# Minibinder variants against RpfC

The target is the sensory/regulatory protein RpfC from Planctomycetaceae.

Target sequence: MNLAKESMSDASPQLLVADDDCAFRETVLEFLEPHFQTIAVDCAEHAIEVVSTTSIDVVLFDMHMHVMTGLDAIRWLREHQSRLPCILMTSDLSQELEAEAYGLETFSVLRKPPRAQHLIDTIHCALEL

Starting minibinder: MKLLIKIVKGEGNVIATVFDSKGEFIINMVVELDDEPRYGTLPKVKGMSESLREALISFKKNLYENSFEKAVELFKEKLREKGIEFEIEVQ

In silico complex, binder last:
């Protein structure tokens, strides 16, 4: 009698980080990589390409990226029928930004820089969707 | 009718994720207890009644002002007061 091993996929969730600040990106990856399989890109357009070609479970978007903002990327995803959980990070959190992000079904909006464990906890909550 | 509210108590934060009776995501509220309190900040979102929104705002305030256990007790009391059916899971 074979066990149903194939009913359990390799459980390492795939995380995408989009942030144009190389130093911040390296720091975030350092504390995320022990917990998640992580892909990092430096702009929203590349993030969209990766989401379109790779199985991604959660995306972290920096708000302030050149040309396309993190919020613009989330809007694009929703317009293209994606319900992918997205976390938006911003150094300049406002009530207006939060309202807009939640209107696009953003999972969470976090102040940058996030504390490492707070970000890890938030990602785990997003993965339960 | 019956909301599912999953609460995660972390080190220095509390995360509350709310699902409707069909299991659809409504909102994720993160409260960072080590930072300056952000009272009264919770945007209106699709699927969230004003009664639920008011209960969540009250919960955030109580998390800053009380122990976690007391804040959860007060949250349950507020939800019942507003006639909201719920199930809360705490981790």
């Amino acid at each position: 009698m074979n066990l149903a091993k194939e009913s359990m996929s390799d459980a390492s969730p795939q995380l995408l980080v989009a942030d144009d600040d190389c130093a911040f990106r390296e720091t975030v990856l350092e504390f995320l990589e022990p917990h998640f399989q992580t892909i990092a890109v430096d702009c929203a357009e590349h993030a969209i390409e990766v989401v379109s070609t790779t199985s991604i479970d959660v995306v972290l978007f920096d708000m302030h990226m050149h040309v396309m903002t993190g919020l613009d990327a989330i809007r694009w995803l929703r317009e293209h029928q994606s319900r992918l959980p997205c976390i938006l990070m911003t150094s300049d959190l406002s009530q207006e930004l939060e309202a807009e992000a939640y209107g696009l079904e953003t999972f969470s909006v976090l102040r940058k820089p996030p504390r490492a464990q707070h970000l890890i906890d938030t990602i785990h909550c997003a993965l339960e969707l | 009718m019956k909301l599912l509210i999953k609460i995660v108590k972390g080190e220095g934060n509390v995360i509350a994720t709310v699902f409707d009776s069909k299991g659809e995501f409504i909102i994720n509220m993160v409260v960072e207890l080590d930072d300056e309190p952000r009272y009264g900040t919770l945007p209106k979102v699709k699927g969230m009644s004003e009664s639920l929104r008011e209960a969540l705002i009250s919960f955030k305030k109580n998390l800053y002002e009380n122990s976690f256990e007391k804040a959860v007790e007060l949250f349950k009391e507020k939800l019942r007061e507003k006639g909201i059916e719920f199930e809360i899971e705490v981790q």

Every structure and binding outcome here is a computational prediction, not a measurement.

1. The first candidate, Asn28→Trp in the binder's third strand, is predicted to impair binding severely. Asn28 hydrogen bonds to target Ser108, rests against target Phe107 and makes a backbone hydrogen bond to target Tyr102. With tryptophan, the binder has no reliable placement. A large ring probably cannot fit where a compact polar group sits, and the starting design remains the running best.

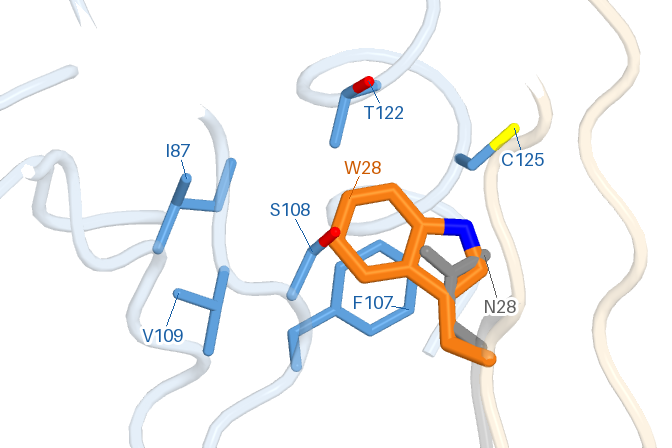
Asn28→Trp laid onto the earlier design's pose, with the old side chain gray, the new one orange and target residues, including Phe107, Ser108 and Thr122, blue. The close-ups each come from a single predicted structure, whose polar contacts are dashed; some don't hold up in repeat predictions, and the text doesn't count them.

2. Ile15→Lys, in the binder's second strand, is predicted to be very harmful. Ile15 lies against target Asp121 and Cys125, whereas the lysine variant cannot be docked with confidence. The nearby aspartate might seem a good partner for lysine, but burying a charge here likely costs more than any pairing returns.

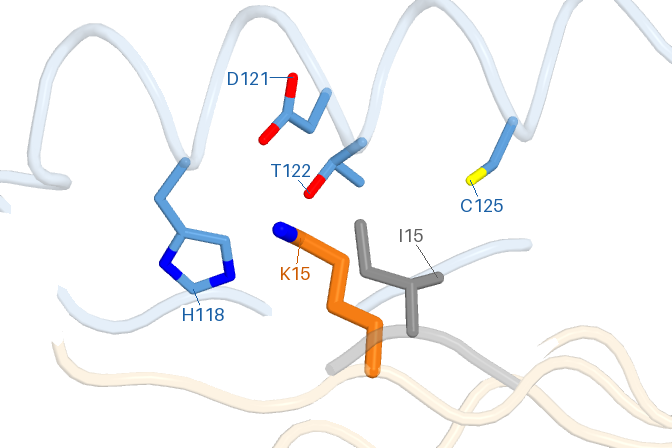
Ile15→Lys beside target His118, Asp121, Thr122 and Cys125.

3. In the binder's second helix, Val72→Ile is predicted to be harmless, with no real gain. Neither side chain keeps steady contact with the target, so the extra methyl group presumably has little to act on. The running best keeps valine.

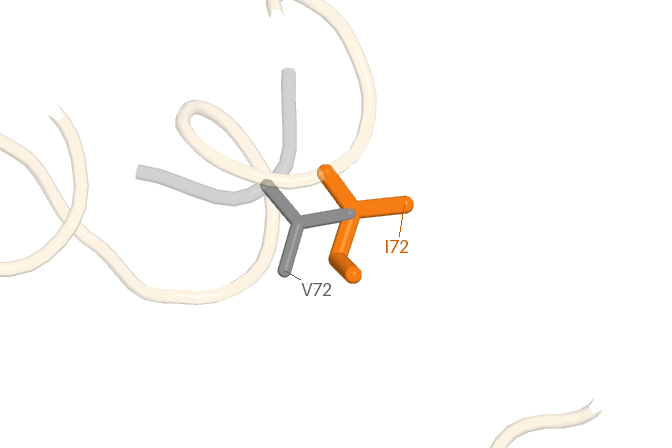
Val72→Ile, with no target residue near enough to draw.

4. Asn13→Met, in the binder's second strand, leaves predicted binding about the same. Methionine leans on target His118 just as asparagine does. A salt bridge appears elsewhere, between binder Asp35 and target Arg115, but brings no clear overall benefit, and the mutation is not kept.

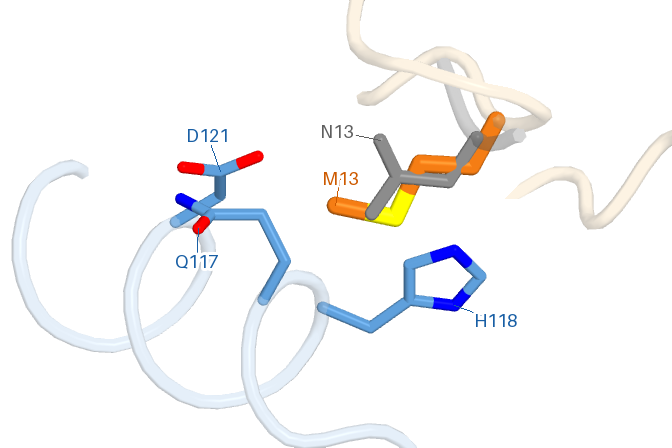
Asn13→Met near target Gln117, His118 and Asp121.

5. This candidate combines two binder loop mutations, Gly12→Ser and Asp34→Tyr, and is predicted to impair binding. In the running best, Gly12 grazes target His118 and Asp34 forms a salt bridge with target Arg115. The variant's placement is uncertain. Losing glycine's backbone freedom or changing the group beside that arginine could matter, but the effects cannot be separated.

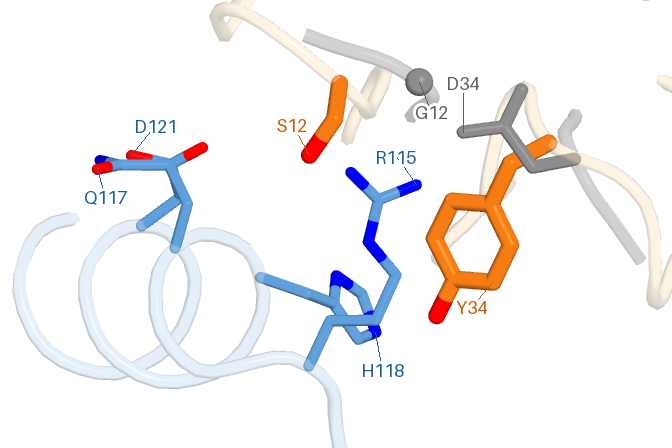
Gly12→Ser and Asp34→Tyr with target Arg115, Gln117, His118 and Asp121.

6. Together, Ile15→Phe and Thr17→Trp in the binder's second strand are predicted to be very harmful. Ile15 normally meets target Asp121 and Cys125, and Thr17 meets target Phe107. With both enlarged, no convincing complex emerges. Neighbouring rings on one face of a strand may hold the sheet off the target, though either alone might be responsible.

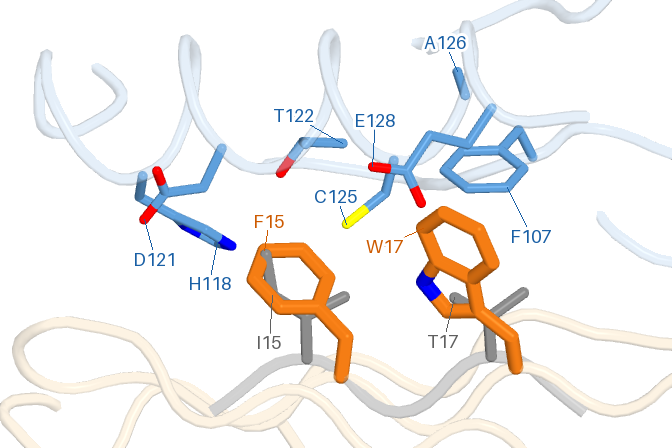
Ile15→Phe and Thr17→Trp among target residues including Phe107, Asp121 and Cys125.

7. Asn13→Tyr, in the binder's second strand, is predicted to improve binding greatly. Where asparagine only rests on target His118, tyrosine lies against both His118 and Asp121, and hydrogen bonds to target Asp121 and the backbone of target Gln117. Packing also appears between binder Lys6, Val8 and Ile15 and target Glu128, Asp121 and His118, respectively, while binder Glu11 loses its backbone hydrogen bond to that histidine. Since methionine makes no difference here, the likely advantage is a flat ring with a polar tip, suited to this polar stretch of helix. This candidate becomes the running best.

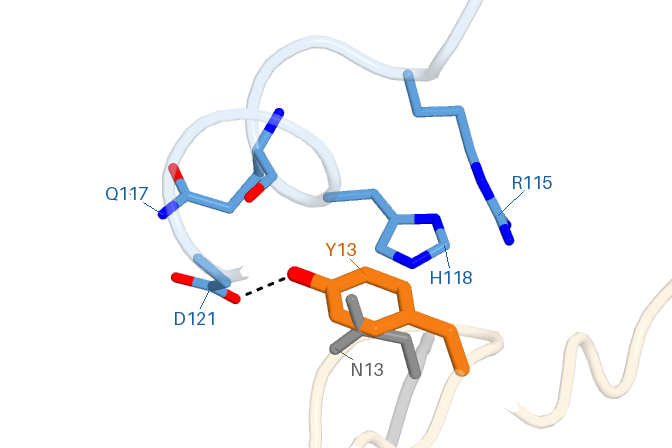
Asn13→Tyr beside target Arg115, Gln117, His118 and Asp121.

8. Pairing Lys6→Arg in the binder's first strand with Phe25→Ile in a loop is predicted to impair binding sharply. Arginine keeps lysine's salt bridge to target Glu128 but not its packing there. Isoleucine still touches target Phe107 and Leu129, though it offers less surface than phenylalanine. Binder Arg38 also loses its salt bridge to target Glu98. Any of these changes could contribute, and neither mutation is kept.

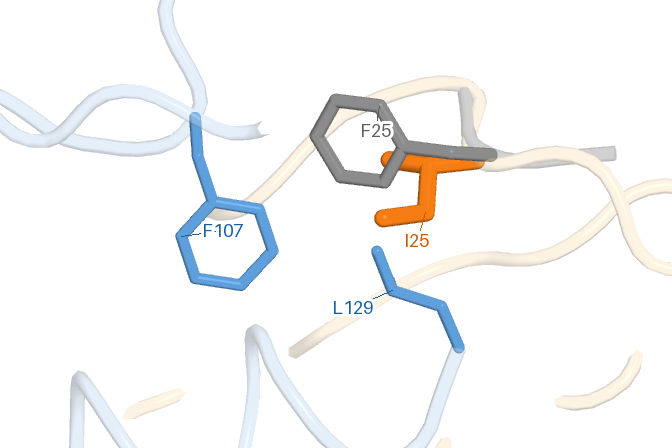
Phe25→Ile against target Phe107 and Leu129.

9. Val8→Thr in the binder's first strand, made with Phe25→Leu, is predicted to be harmful. The partners stay the same: target Asp121 for position 8, and target Phe107 and Leu129 for position 25. Binder Lys6, however, stops packing against target Glu128. Both candidates lacking Phe25 fall behind, which suggests that this hydrophobic patch prefers an aromatic ring, but each carries another mutation.

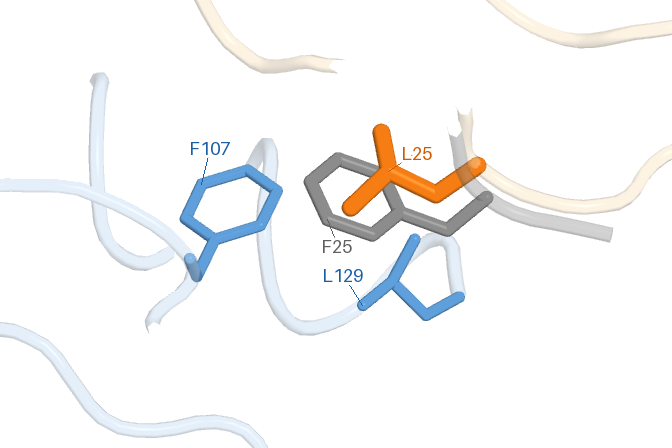
Phe25→Leu against target Phe107 and Leu129.

10. The binder loop mutation Thr41→Tyr is predicted to be neutral. Both residues sit against target Gln95, and the larger ring finds no additional partner. The position seems to tolerate bulk without rewarding it, so threonine stays.

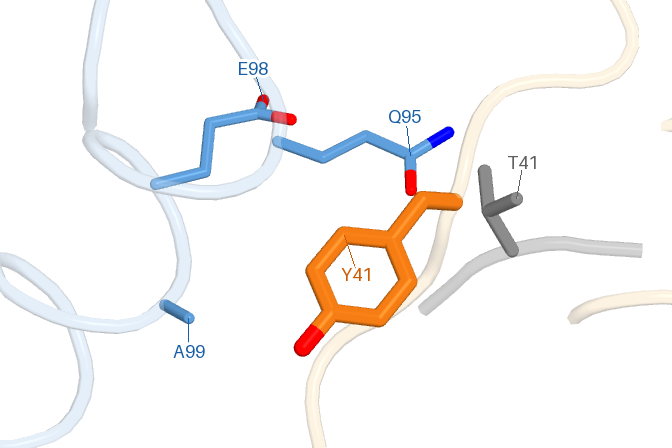
Thr41→Tyr near target Gln95, Glu98 and Ala99.

11. A candidate carrying Tyr13→Arg and Asn28→Ser, in the binder's second and third strands, is predicted to impair binding severely. It has no dependable bound arrangement, so its contacts are unknown. Arginine may not reproduce tyrosine's fit against target Gln117, His118 and Asp121, and serine may be too short to reach target Ser108. The loss cannot be assigned to either alone.

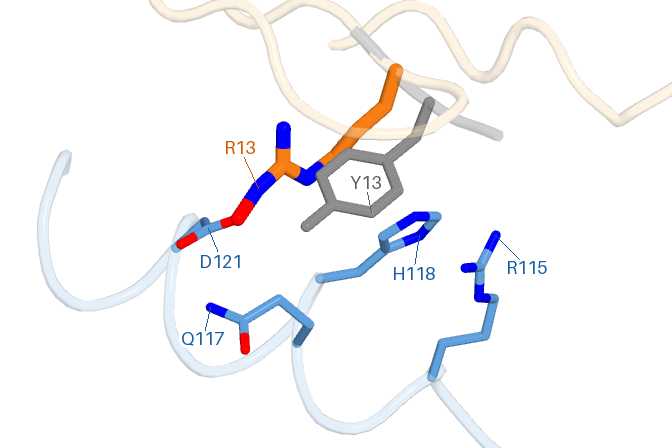
Tyr13→Arg with target Arg115, Gln117, His118 and Asp121.

12. Asn28→Ile, together with Gln91→His at the binder's C-terminus, is predicted to be very harmful. Again the complex is too uncertain to read. Gln91 only brushes target Glu128, whereas Asn28 has a hydrogen bond to target Ser108 that an isoleucine side chain cannot supply. Position 28 is the likelier cause, given the tryptophan result, although this pair does not prove it.

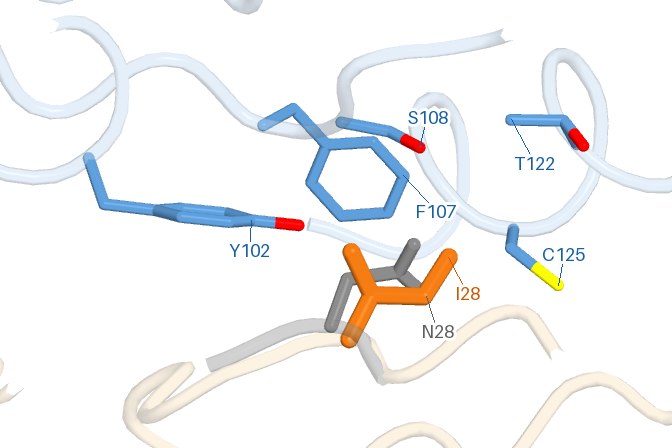
Asn28→Ile among target residues including Tyr102, Phe107 and Ser108.

13. On its own, binder Tyr13→Leu is predicted to impair binding greatly. Leucine still covers target His118 and Asp121, but the hydrogen bonds to target Gln117 and Asp121 disappear. Nearby contacts drift toward the starting arrangement: binder Val8 returns to target Cys125, and binder Glu11 trades its backbone hydrogen bond from target Arg115 to His118. Hydrophobic contact alone appears insufficient at position 13.

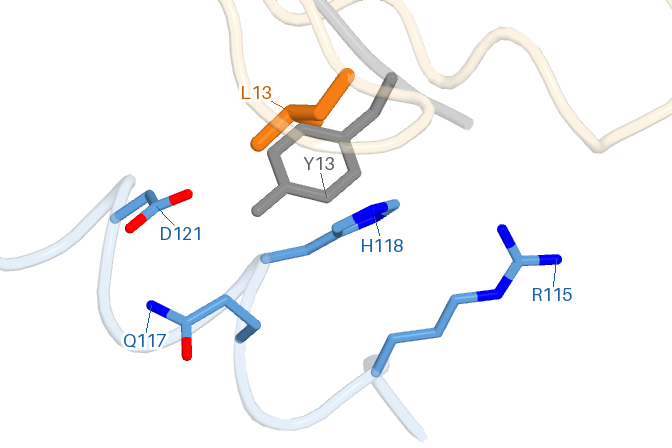
Tyr13→Leu beside target Arg115, Gln117, His118 and Asp121.

14. Lys6→Leu, in the binder's first strand, is predicted to be strongly harmful. Lysine both lies along target Glu128 and pairs with its charge, while leucine hardly reaches it. This suggests that a long, positive side chain matters opposite this acidic end of the target helix.

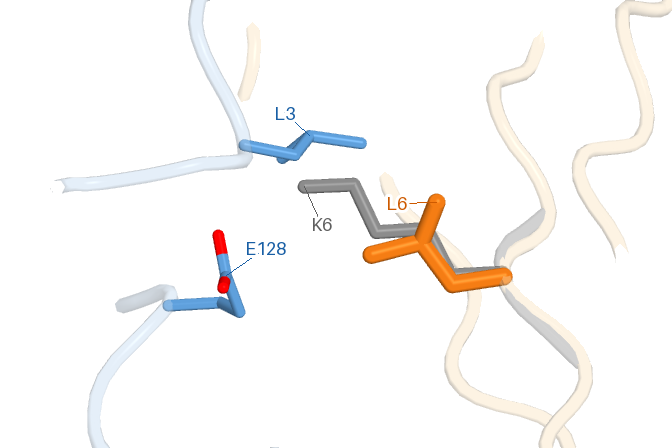
Lys6→Leu with target Leu3 and Glu128.

15. Val8→Ile, in the same binder strand, is predicted to impair binding. Isoleucine keeps valine's contact with target Asp121, but packing is lost between binder Lys6 and target Glu128, and between binder Ile15 and target Cys125. The added methyl group may nudge the sheet away from the helix. Valine is retained.

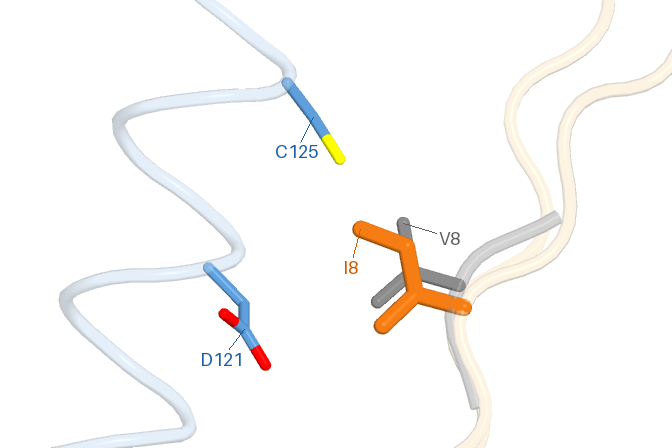
Val8→Ile near target Asp121 and Cys125.

16. Asp34→Phe in a binder loop, combined with Gln91→Arg in the fourth strand, is predicted to be helpful. Phenylalanine gives up the salt bridge to target Arg115 and only skims that residue, while Arg91 turns a glancing contact with target Glu128 into a salt bridge. The new charge pair is a plausible explanation, but neither mutation is tested alone. Both enter the running best, so the Asp34 salt bridge appears dispensable in this setting.

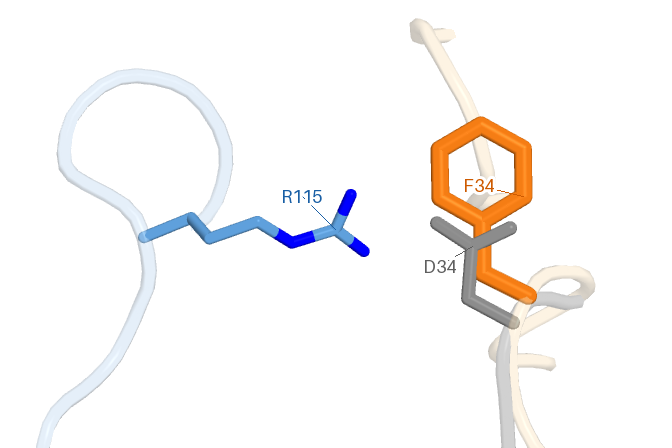
Asp34→Phe beside target Arg115.

17. In the binder's third strand, Val30→Asn is predicted to improve binding. Valine makes only marginal contact with target Ser108 and His118. Asparagine hydrogen bonds to both and to target Thr122, and also rests against the histidine, while binder Ile15 gains packing against that threonine. A small amide probably satisfies polar groups that valine cannot, and the mutation is carried forward.

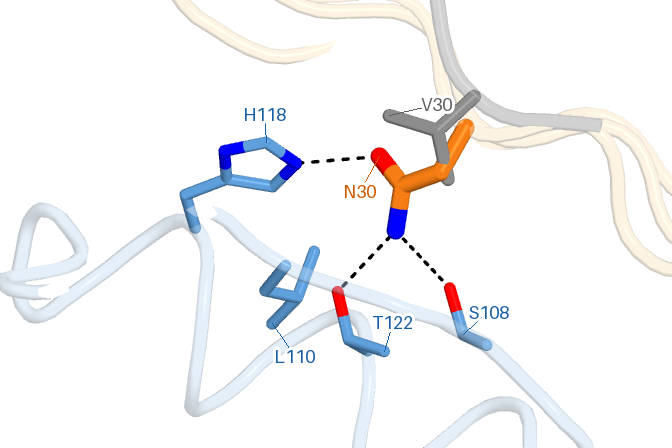
Val30→Asn among target Ser108, Leu110, His118 and Thr122.

The best design overall carries Asn13→Tyr, Val30→Asn, Asp34→Phe and Gln91→Arg, and is predicted to bind far better than the start, with a confidently modelled interface.

Final sequence: MKLLIKIVKGEGYVIATVFDSKGEFIINMNVELFDEPRYGTLPKVKGMSESLREALISFKKNLYENSFEKAVELFKEKLREKGIEFEIEVR

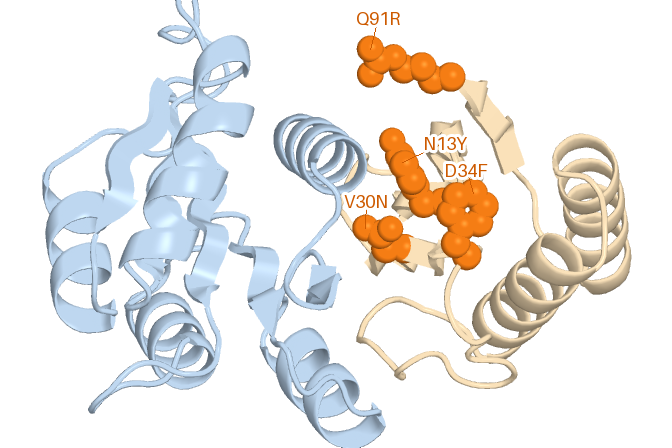
The whole final complex, with the target pale blue, the binder pale orange and side chains that differ from the start as orange spheres.

For this target, the predictions favor a binder sheet with well-fitted hydrogen bonding groups. Binder position 13 does best with tyrosine, which combines packing and hydrogen bonds around target Gln117, His118 and Asp121. Binder positions 28 and 30 favor asparagine, both reaching target Ser108 and the latter also target His118 and Thr122. Alongside them, the modestly sized binder residues Val8, Ile15 and Thr17 lie against the surface formed by target Asp121, Cys125 and Phe107.

Around this centre, the predictions favor positive charge facing target Glu128, from binder Lys6 and probably Arg91, and seemingly an aromatic ring at binder position 25 against target Phe107 and Leu129. The final model also pairs binder Glu24, Glu32, Asp35 and Arg38 with target Arg83, Arg115, Arg111 and Glu98, respectively, and sets binder Pro43 and Val45 against target Tyr102, though no candidate mutates those positions.

On the binder, the predictions argue against tryptophan at 28, lysine at 15, extra bulk at 8, large rings at 15 and 17 together, and leucine in place of Lys6 or Tyr13. Larger side chains that find no new partner, as at 41 and 72, bring no predicted gain.